# Mutational analysis of a nanobody against a MerR family regulator

The target is a MerR family transcriptional regulator from Gammaproteobacteria: MQSNTDLYQLNSHLISFTQICDCCELPATTLAEMLDYGVIAPSAMTITEHEALYEAECIQKVRKAARLCRDLEVNIAGAALALDLLDEINTLRERLLIVE

The starting nanobody, numbered sequentially along its chain, is: EVQLVESGGGLVQAGGSLRLSCAASGFTGDIRRAYWYRQAPGKEREWVAAIYVLGRTKYADSVKGRFTISRDNSKNTVYLQMNSLKPEDTAVYYCNVVIRPDGSSTVSYWGQGTQVTVSS

All structures and outcomes here are computed, and none rests on measurement.

## Step 1: R32Y and V53Y

The R32Y/V53Y variant's affinity is estimated to be far lower than that of the starting design, which remains the incumbent. Binder R32 originally forms a salt bridge with target D36, while V53 lies against target D36 and Y37. The variant cannot be placed reliably, so lost charge and crowding are only possible explanations.

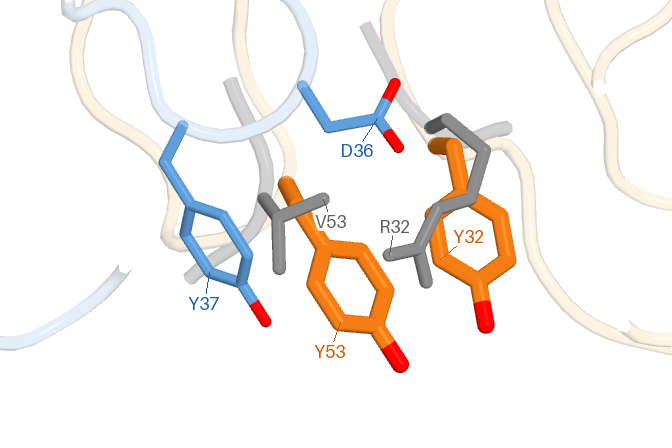
R32Y and V53Y near target D36 and Y37, with old side chains gray, new ones orange and target residues blue. In every panel, a dashed line is a polar contact in that particular model; the text counts only contacts that most of the models share.

## Step 2: V53A and L54M

For V53A with L54M, the predicted outcome is essentially unchanged affinity, and neither is kept. Although the pose shifts, both CDR2 residues still touch target Y37. Binder position 53 also retains its hydrogen bond to target D36, which joins the two backbones and so needs no particular side chain.

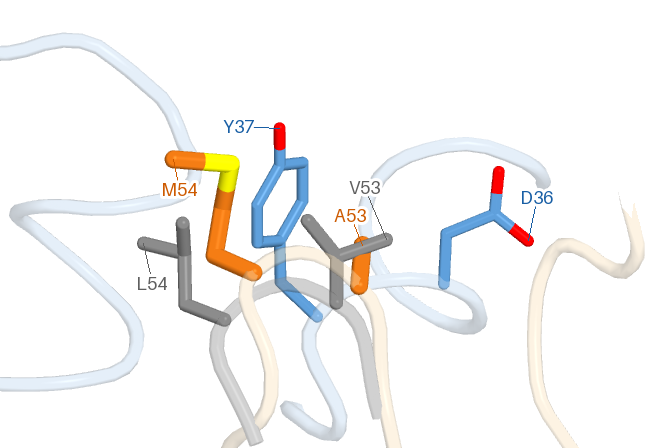
V53A and L54M beside target D36 and Y37.

## Step 3: R32A, Y35F, Y52H and R56L

Modeling suggests that R32A, Y35F, Y52H and R56L together greatly loosen binding, and the incumbent stands. The replaced tyrosines contact target P42 and D36 to G38, while the arginines pair with target D36 and D84. No dependable pose emerges, but removing two salt bridges is plausibly costly.

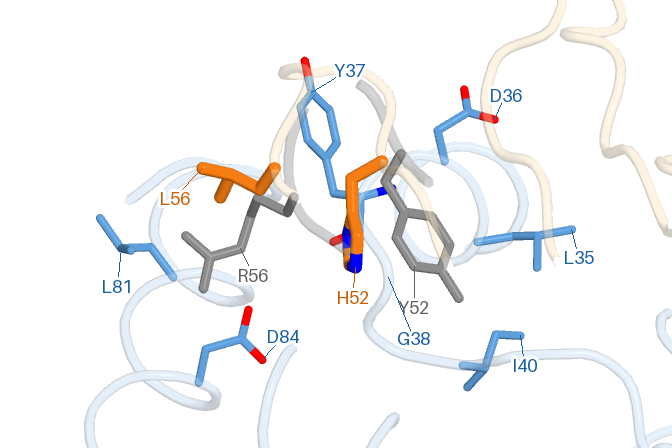
Y52H and R56L with target D36 to G38, L81 and D84.

## Step 4: D30E, Y52F, V53N and R100L

The variant carrying D30E, Y52F, V53N and R100L is predicted to bind about as strongly as the incumbent and is not adopted. In a shifted pose, binder F52 and N53 preserve their predecessors' contacts, and position 30 still has no steady partner. L100 gives up a salt bridge to target D36, which may be dispensable because binder R32 and R33 also engage that carboxylate.

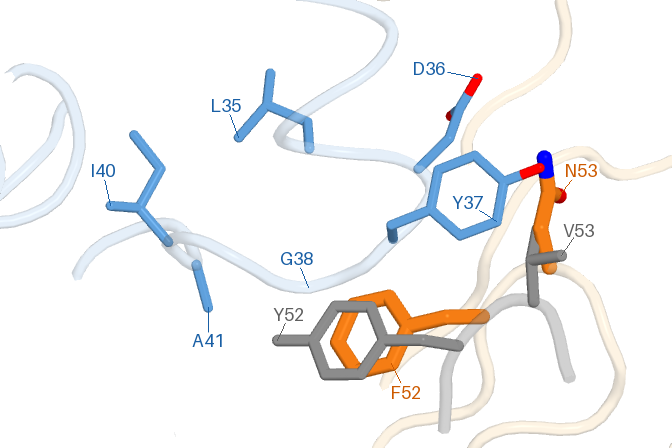
Y52F and V53N beside target D36, Y37 and G38.

## Step 5: Y52F and R100L

With only Y52F and R100L, estimated affinity is close to that of the incumbent, which stays. The pose shifts, binder W110 leaves target M45, and the R100 salt bridge again disappears. Phenylalanine still covers target D36 to G38, suggesting that the ring at position 52 matters more than its hydroxyl.

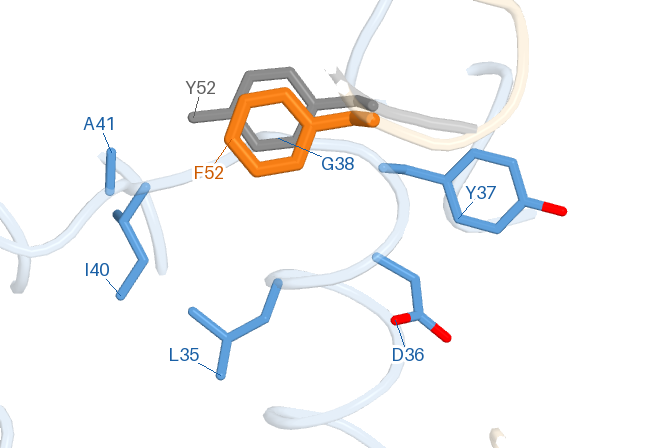
Y52F beside target D36, Y37 and G38.

## Step 6: R33W and K58N

For R33W with K58N, the prediction is a loss of affinity, and both are discarded. In the incumbent, R33 touches target L35 and pairs with D36, while binder K58 bonds to the target's G38 backbone and D84. The variant's pose is uncertain, but neither neutral replacement can form a salt bridge.

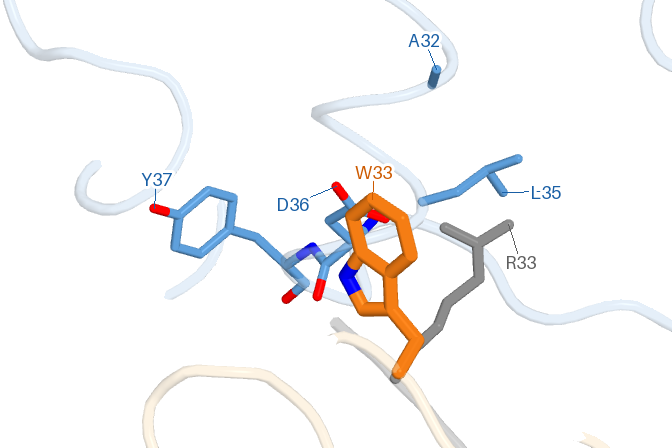
R33W, laid onto the incumbent's pose, near target L35 and D36.

## Step 7: R33H, L54I, R56Y and K58H

The calculations suggest that R33H, L54I, R56Y and K58H sharply weaken binding, so none is retained. Isoleucine changes the shape of a contact with target Y37, and the other mutations replace three cationic partners of target D36 and D84. Histidine is mostly uncharged at neutral pH, making lost charge a reasonable inference, though no reliable pose confirms it.

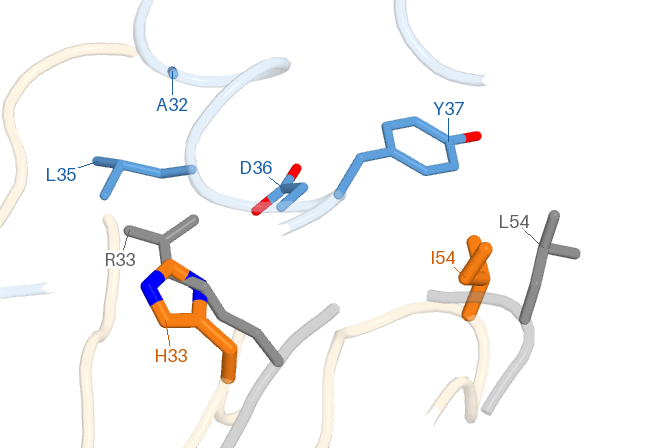
R33H and L54I near target L35, D36 and Y37.

## Step 8: R33N, Y52F, K58N and R100K

The R33N/Y52F/K58N/R100K variant is expected to bind less strongly than the incumbent and is set aside. Its placement is unresolved. Since Y52F and a more drastic change at binder position 100 are tolerated in step 5, suspicion falls on losing R33 and K58, the partners of target D36 and D84.

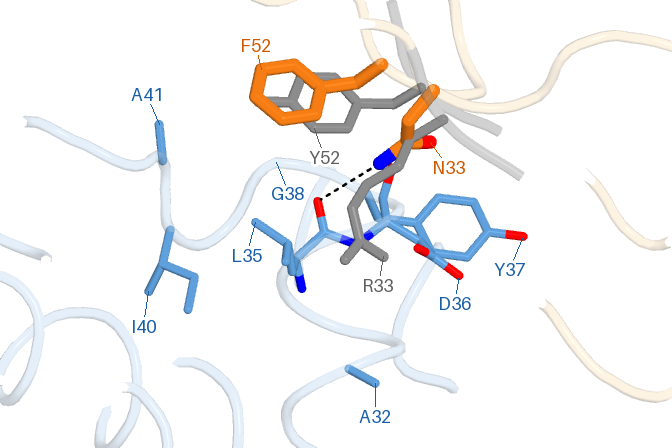
Y52F and R33N beside target L35 to G38.

## Step 9: R32A, R33G, R100H and T106K

Affinity with R32A, R33G, R100H and T106K is estimated to be lower, leaving the incumbent in place. All three binder arginines around target D36 are removed. A lysine at position 106, where threonine only grazes target A32, apparently cannot compensate, although the new contacts cannot be assigned.

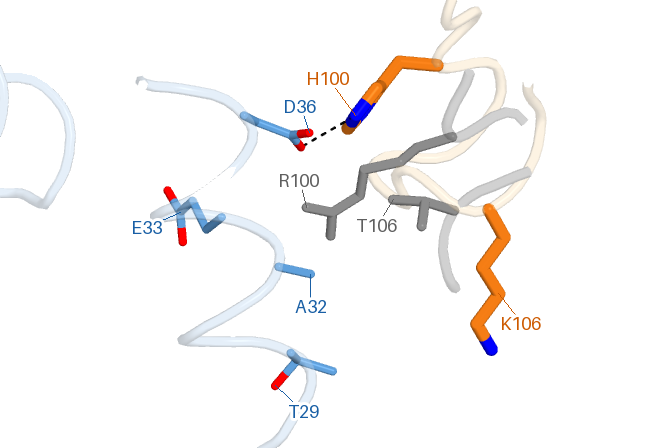
R100H and T106K near target T29, A32, E33 and D36.

## Step 10: R32W and R33L

For R32W with R33L, the predicted outcome is reduced affinity, and the pair is dropped. Two salt-bridging partners of target D36 become hydrophobic, and no trustworthy pose results. With the changes confined to these CDR1 residues, at least one of the arginines appears important.

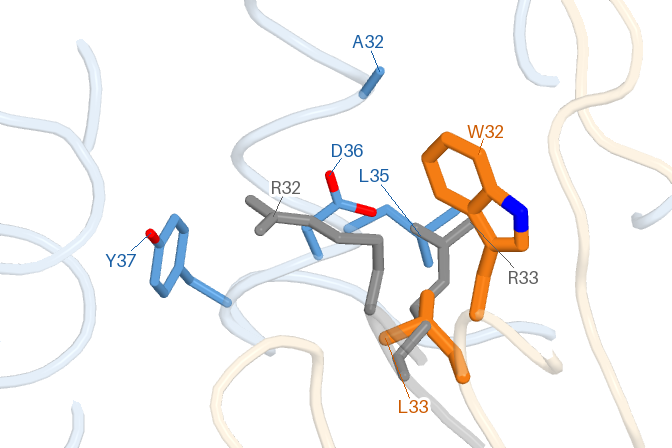
R32W and R33L near target L35 and D36.

## Step 11: Y52F, V53L, P101D and S104G

The modeled complex suggests that Y52F, V53L, P101D and S104G tighten binding, and this variant becomes the incumbent. Binder F52 and L53 keep the same partners around target D36 and Y37, while the two CDR3 positions make no steady contact before or after. Leucine might fill space better, or CDR3 might settle differently, but the contacts do not explain the gain.

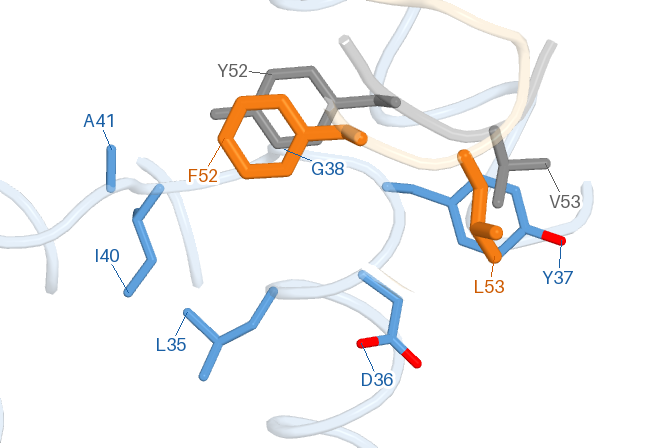
Y52F and V53L beside target D36, Y37 and G38.

## Step 12: R32Y, R33Q, L54A and R56Q

The variant with R32Y, R33Q, L54A and R56Q is predicted to bind far less strongly than the new incumbent and is rejected. It lacks three arginines that pair with target D36 and D84, and most of the side chain that meets target Y37. Its pose is undetermined, but neutral polar groups seem poor substitutes for these charges.

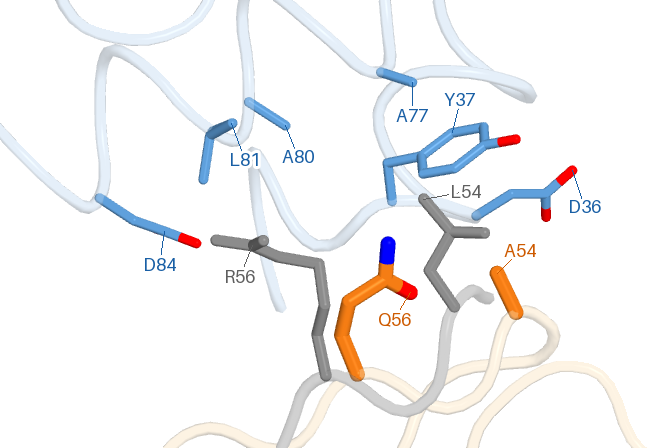
R56Q and L54A near target Y37, L81 and D84.

## Step 13: Y35L and T106Y

The Y35L/T106Y variant's affinity is estimated to be higher than the incumbent's, and both mutations are carried forward. Binder L35 maintains the contact with target P42. Whereas T106 has no steady partner, Y106 reaches target A32 and D36 and forms a hydrogen bond with the latter. This added reach probably helps, although the two mutations are not tested separately.

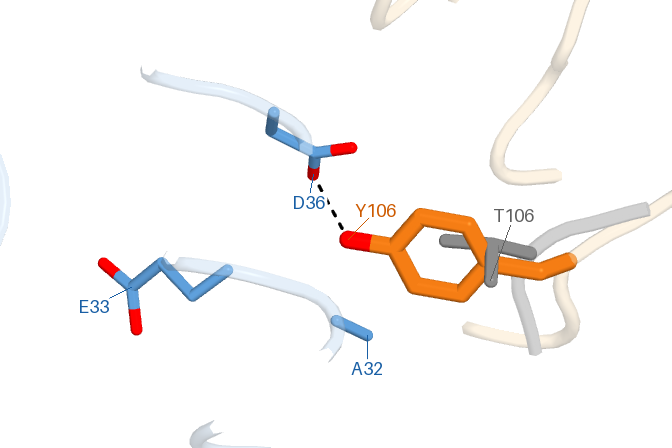
T106Y beside target A32, E33 and D36.

## Step 14: A34M and V98I

For A34M with V98I, the predicted outcome is a gain of affinity, and both join the incumbent. Neither position steadily touches the target before or after, but binder R33 now rests against target D36 in addition to pairing with it. The larger hydrophobic side chains may support the binding loops through packing within the nanobody.

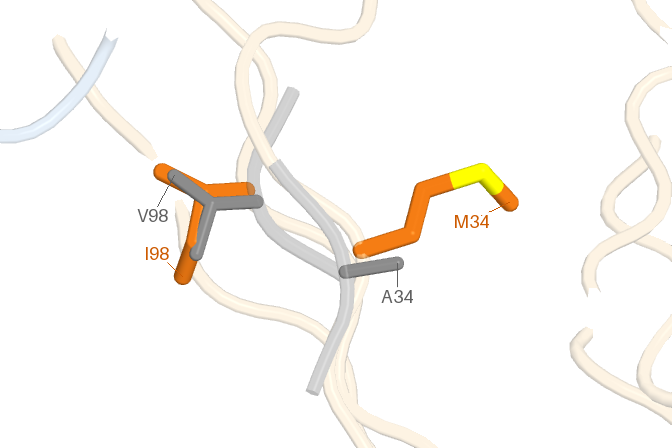
A34M and V98I, with no target residue close enough to be drawn.

## Step 15: L54Y and R56G

The modeled complex suggests that L54Y with R56G greatly loosens binding, and the incumbent is unchanged. Binder Y54 still meets target Y37, but glycine gives up the arginine's packing against target L81 and D84 and its salt bridge to D84. Losing R56 is therefore the likelier cause, perhaps compounded by a more flexible CDR2.

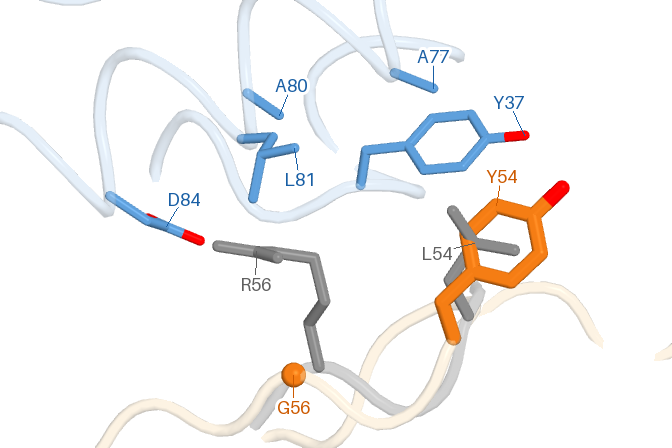
L54Y and R56G near target Y37, L81 and D84.

## Step 16: R32S, R33K, L53I and R56G

The R32S/R33K/L53I/R56G variant is expected to bind far less strongly than the incumbent and is discarded. Lysine conserves charge and isoleucine conserves hydrophobicity, but serine and glycine remove partners of target D36 and D84. These removals may dominate, though there is no credible pose to inspect.

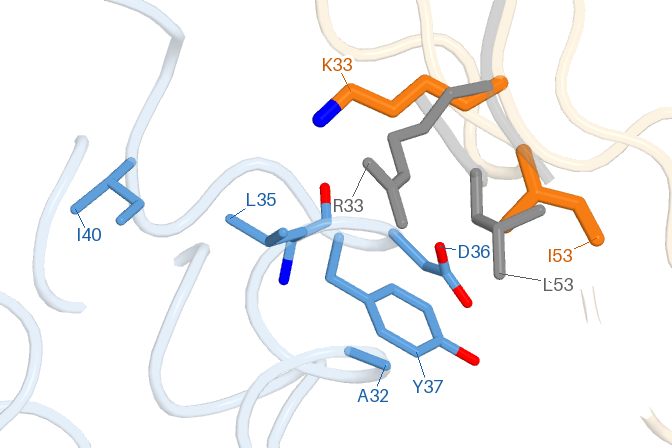
R33K and L53I, laid onto the incumbent's pose, near target L35, D36 and Y37.

## Step 17: F52H and Y106F

With F52H and Y106F, estimated affinity falls far below the incumbent's, and neither is kept. Histidine puts a smaller, more polar ring where F52 covers target D36 to G38, and binder F106 lacks the hydroxyl that bonds to target D36. Either could be responsible, and the variant's geometry is uncertain. Retaining every arginine is evidently not sufficient.

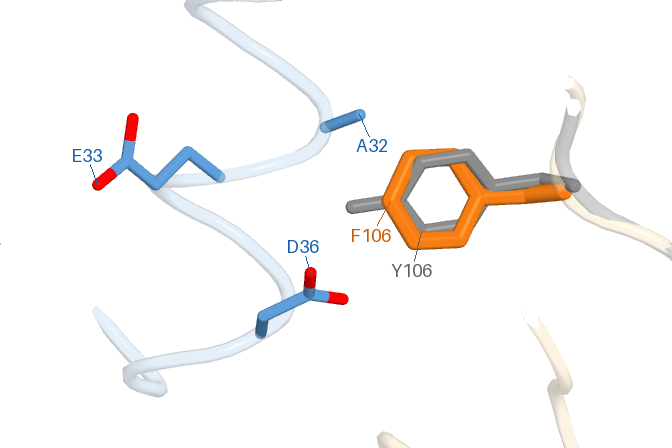
Y106F, laid onto the incumbent's pose, beside target A32, E33 and D36.

## Step 18: R33Y, F52S, L54Y and R56N

For R33Y, F52S, L54Y and R56N, the prediction is a large loss of affinity, so the incumbent stands. The mutations remove charges facing target D36 and D84, delete the ring over target D36 to G38, and add bulk near target Y37. Without a reliable pose, these costs remain inferences.

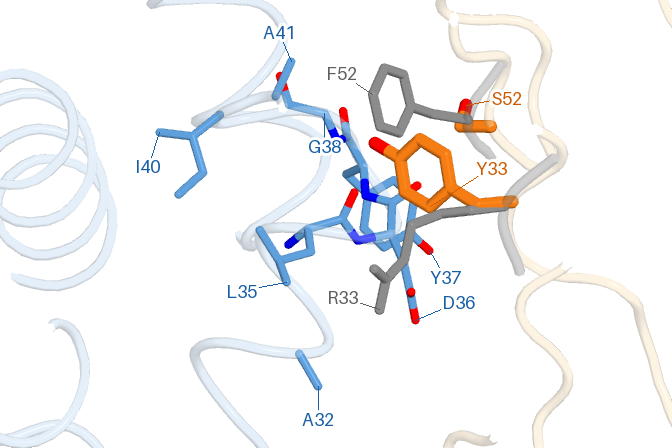
R33Y and F52S, laid onto the incumbent's pose, near target L35 to G38.

## Step 19: L53A, L54F, R56N and Y106V

The modeled complex suggests that L53A, L54F, R56N and Y106V loosen binding, and they are not adopted. Binder F54 extends to target A80 and L81, N56 forms hydrogen bonds with target D84 and the Y37 backbone, and binder R100 regains its salt bridge to target D36. However, the R56 salt bridge and the Y106 contacts vanish, binder positions 33 and 53 no longer pack against target D36, and K58 leaves target A41. The new contacts apparently fail to repay these losses.

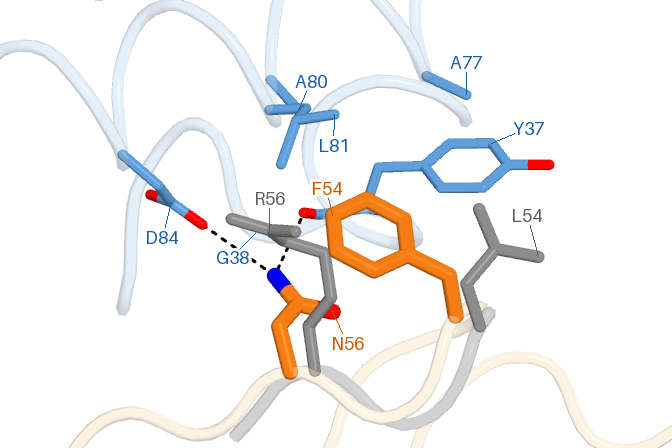
R56N and L54F near target Y37, A80, L81 and D84.

## The resulting design and the target's preferences

The best design is the incumbent from step 14, predicted to bind far more strongly than the start. It carries A34M, Y35L, Y52F, V53L, V98I, P101D, S104G and T106Y: EVQLVESGGGLVQAGGSLRLSCAASGFTGDIRRMLWYRQAPGKEREWVAAIFLLGRTKYADSVKGRFTISRDNSKNTVYLQMNSLKPEDTAVYYCNVIIRDDGGSYVSYWGQGTQVTVSS

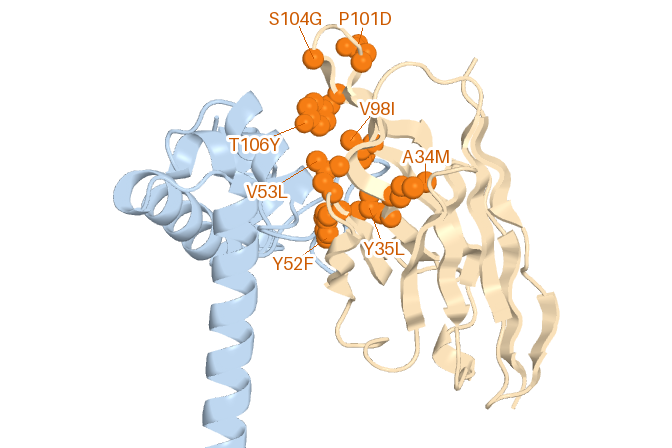
The final complex, with the target pale blue, the binder pale orange and side chains that differ from the start as orange spheres.

The predictions favor positive charge facing two target aspartates, with binder R32 and R33 at D36 and binder R56 at D84. Every variant lacking any of these arginines fares worse, although none is mutated alone. Binder K58, which finally bonds to the backbone of target G38 and V39, also seems worth keeping, whereas R100 appears dispensable.

Around these charges, the predictions favor a phenyl ring at binder position 52 over target D36 to G38, and a tyrosine at 106 that can donate a hydrogen bond to target D36. Leucines serve at binder positions 53 and 54, against target Y37, and at 35, against target P42, though other side chains make similar contacts. Larger hydrophobic residues at binder 34 and 98 help as a pair, apparently indirectly. The changes to avoid are replacing the three key arginines with neutral residues, even bulky or hydrogen-bonding ones, and combining a polar residue at 52 with loss of the hydroxyl at 106.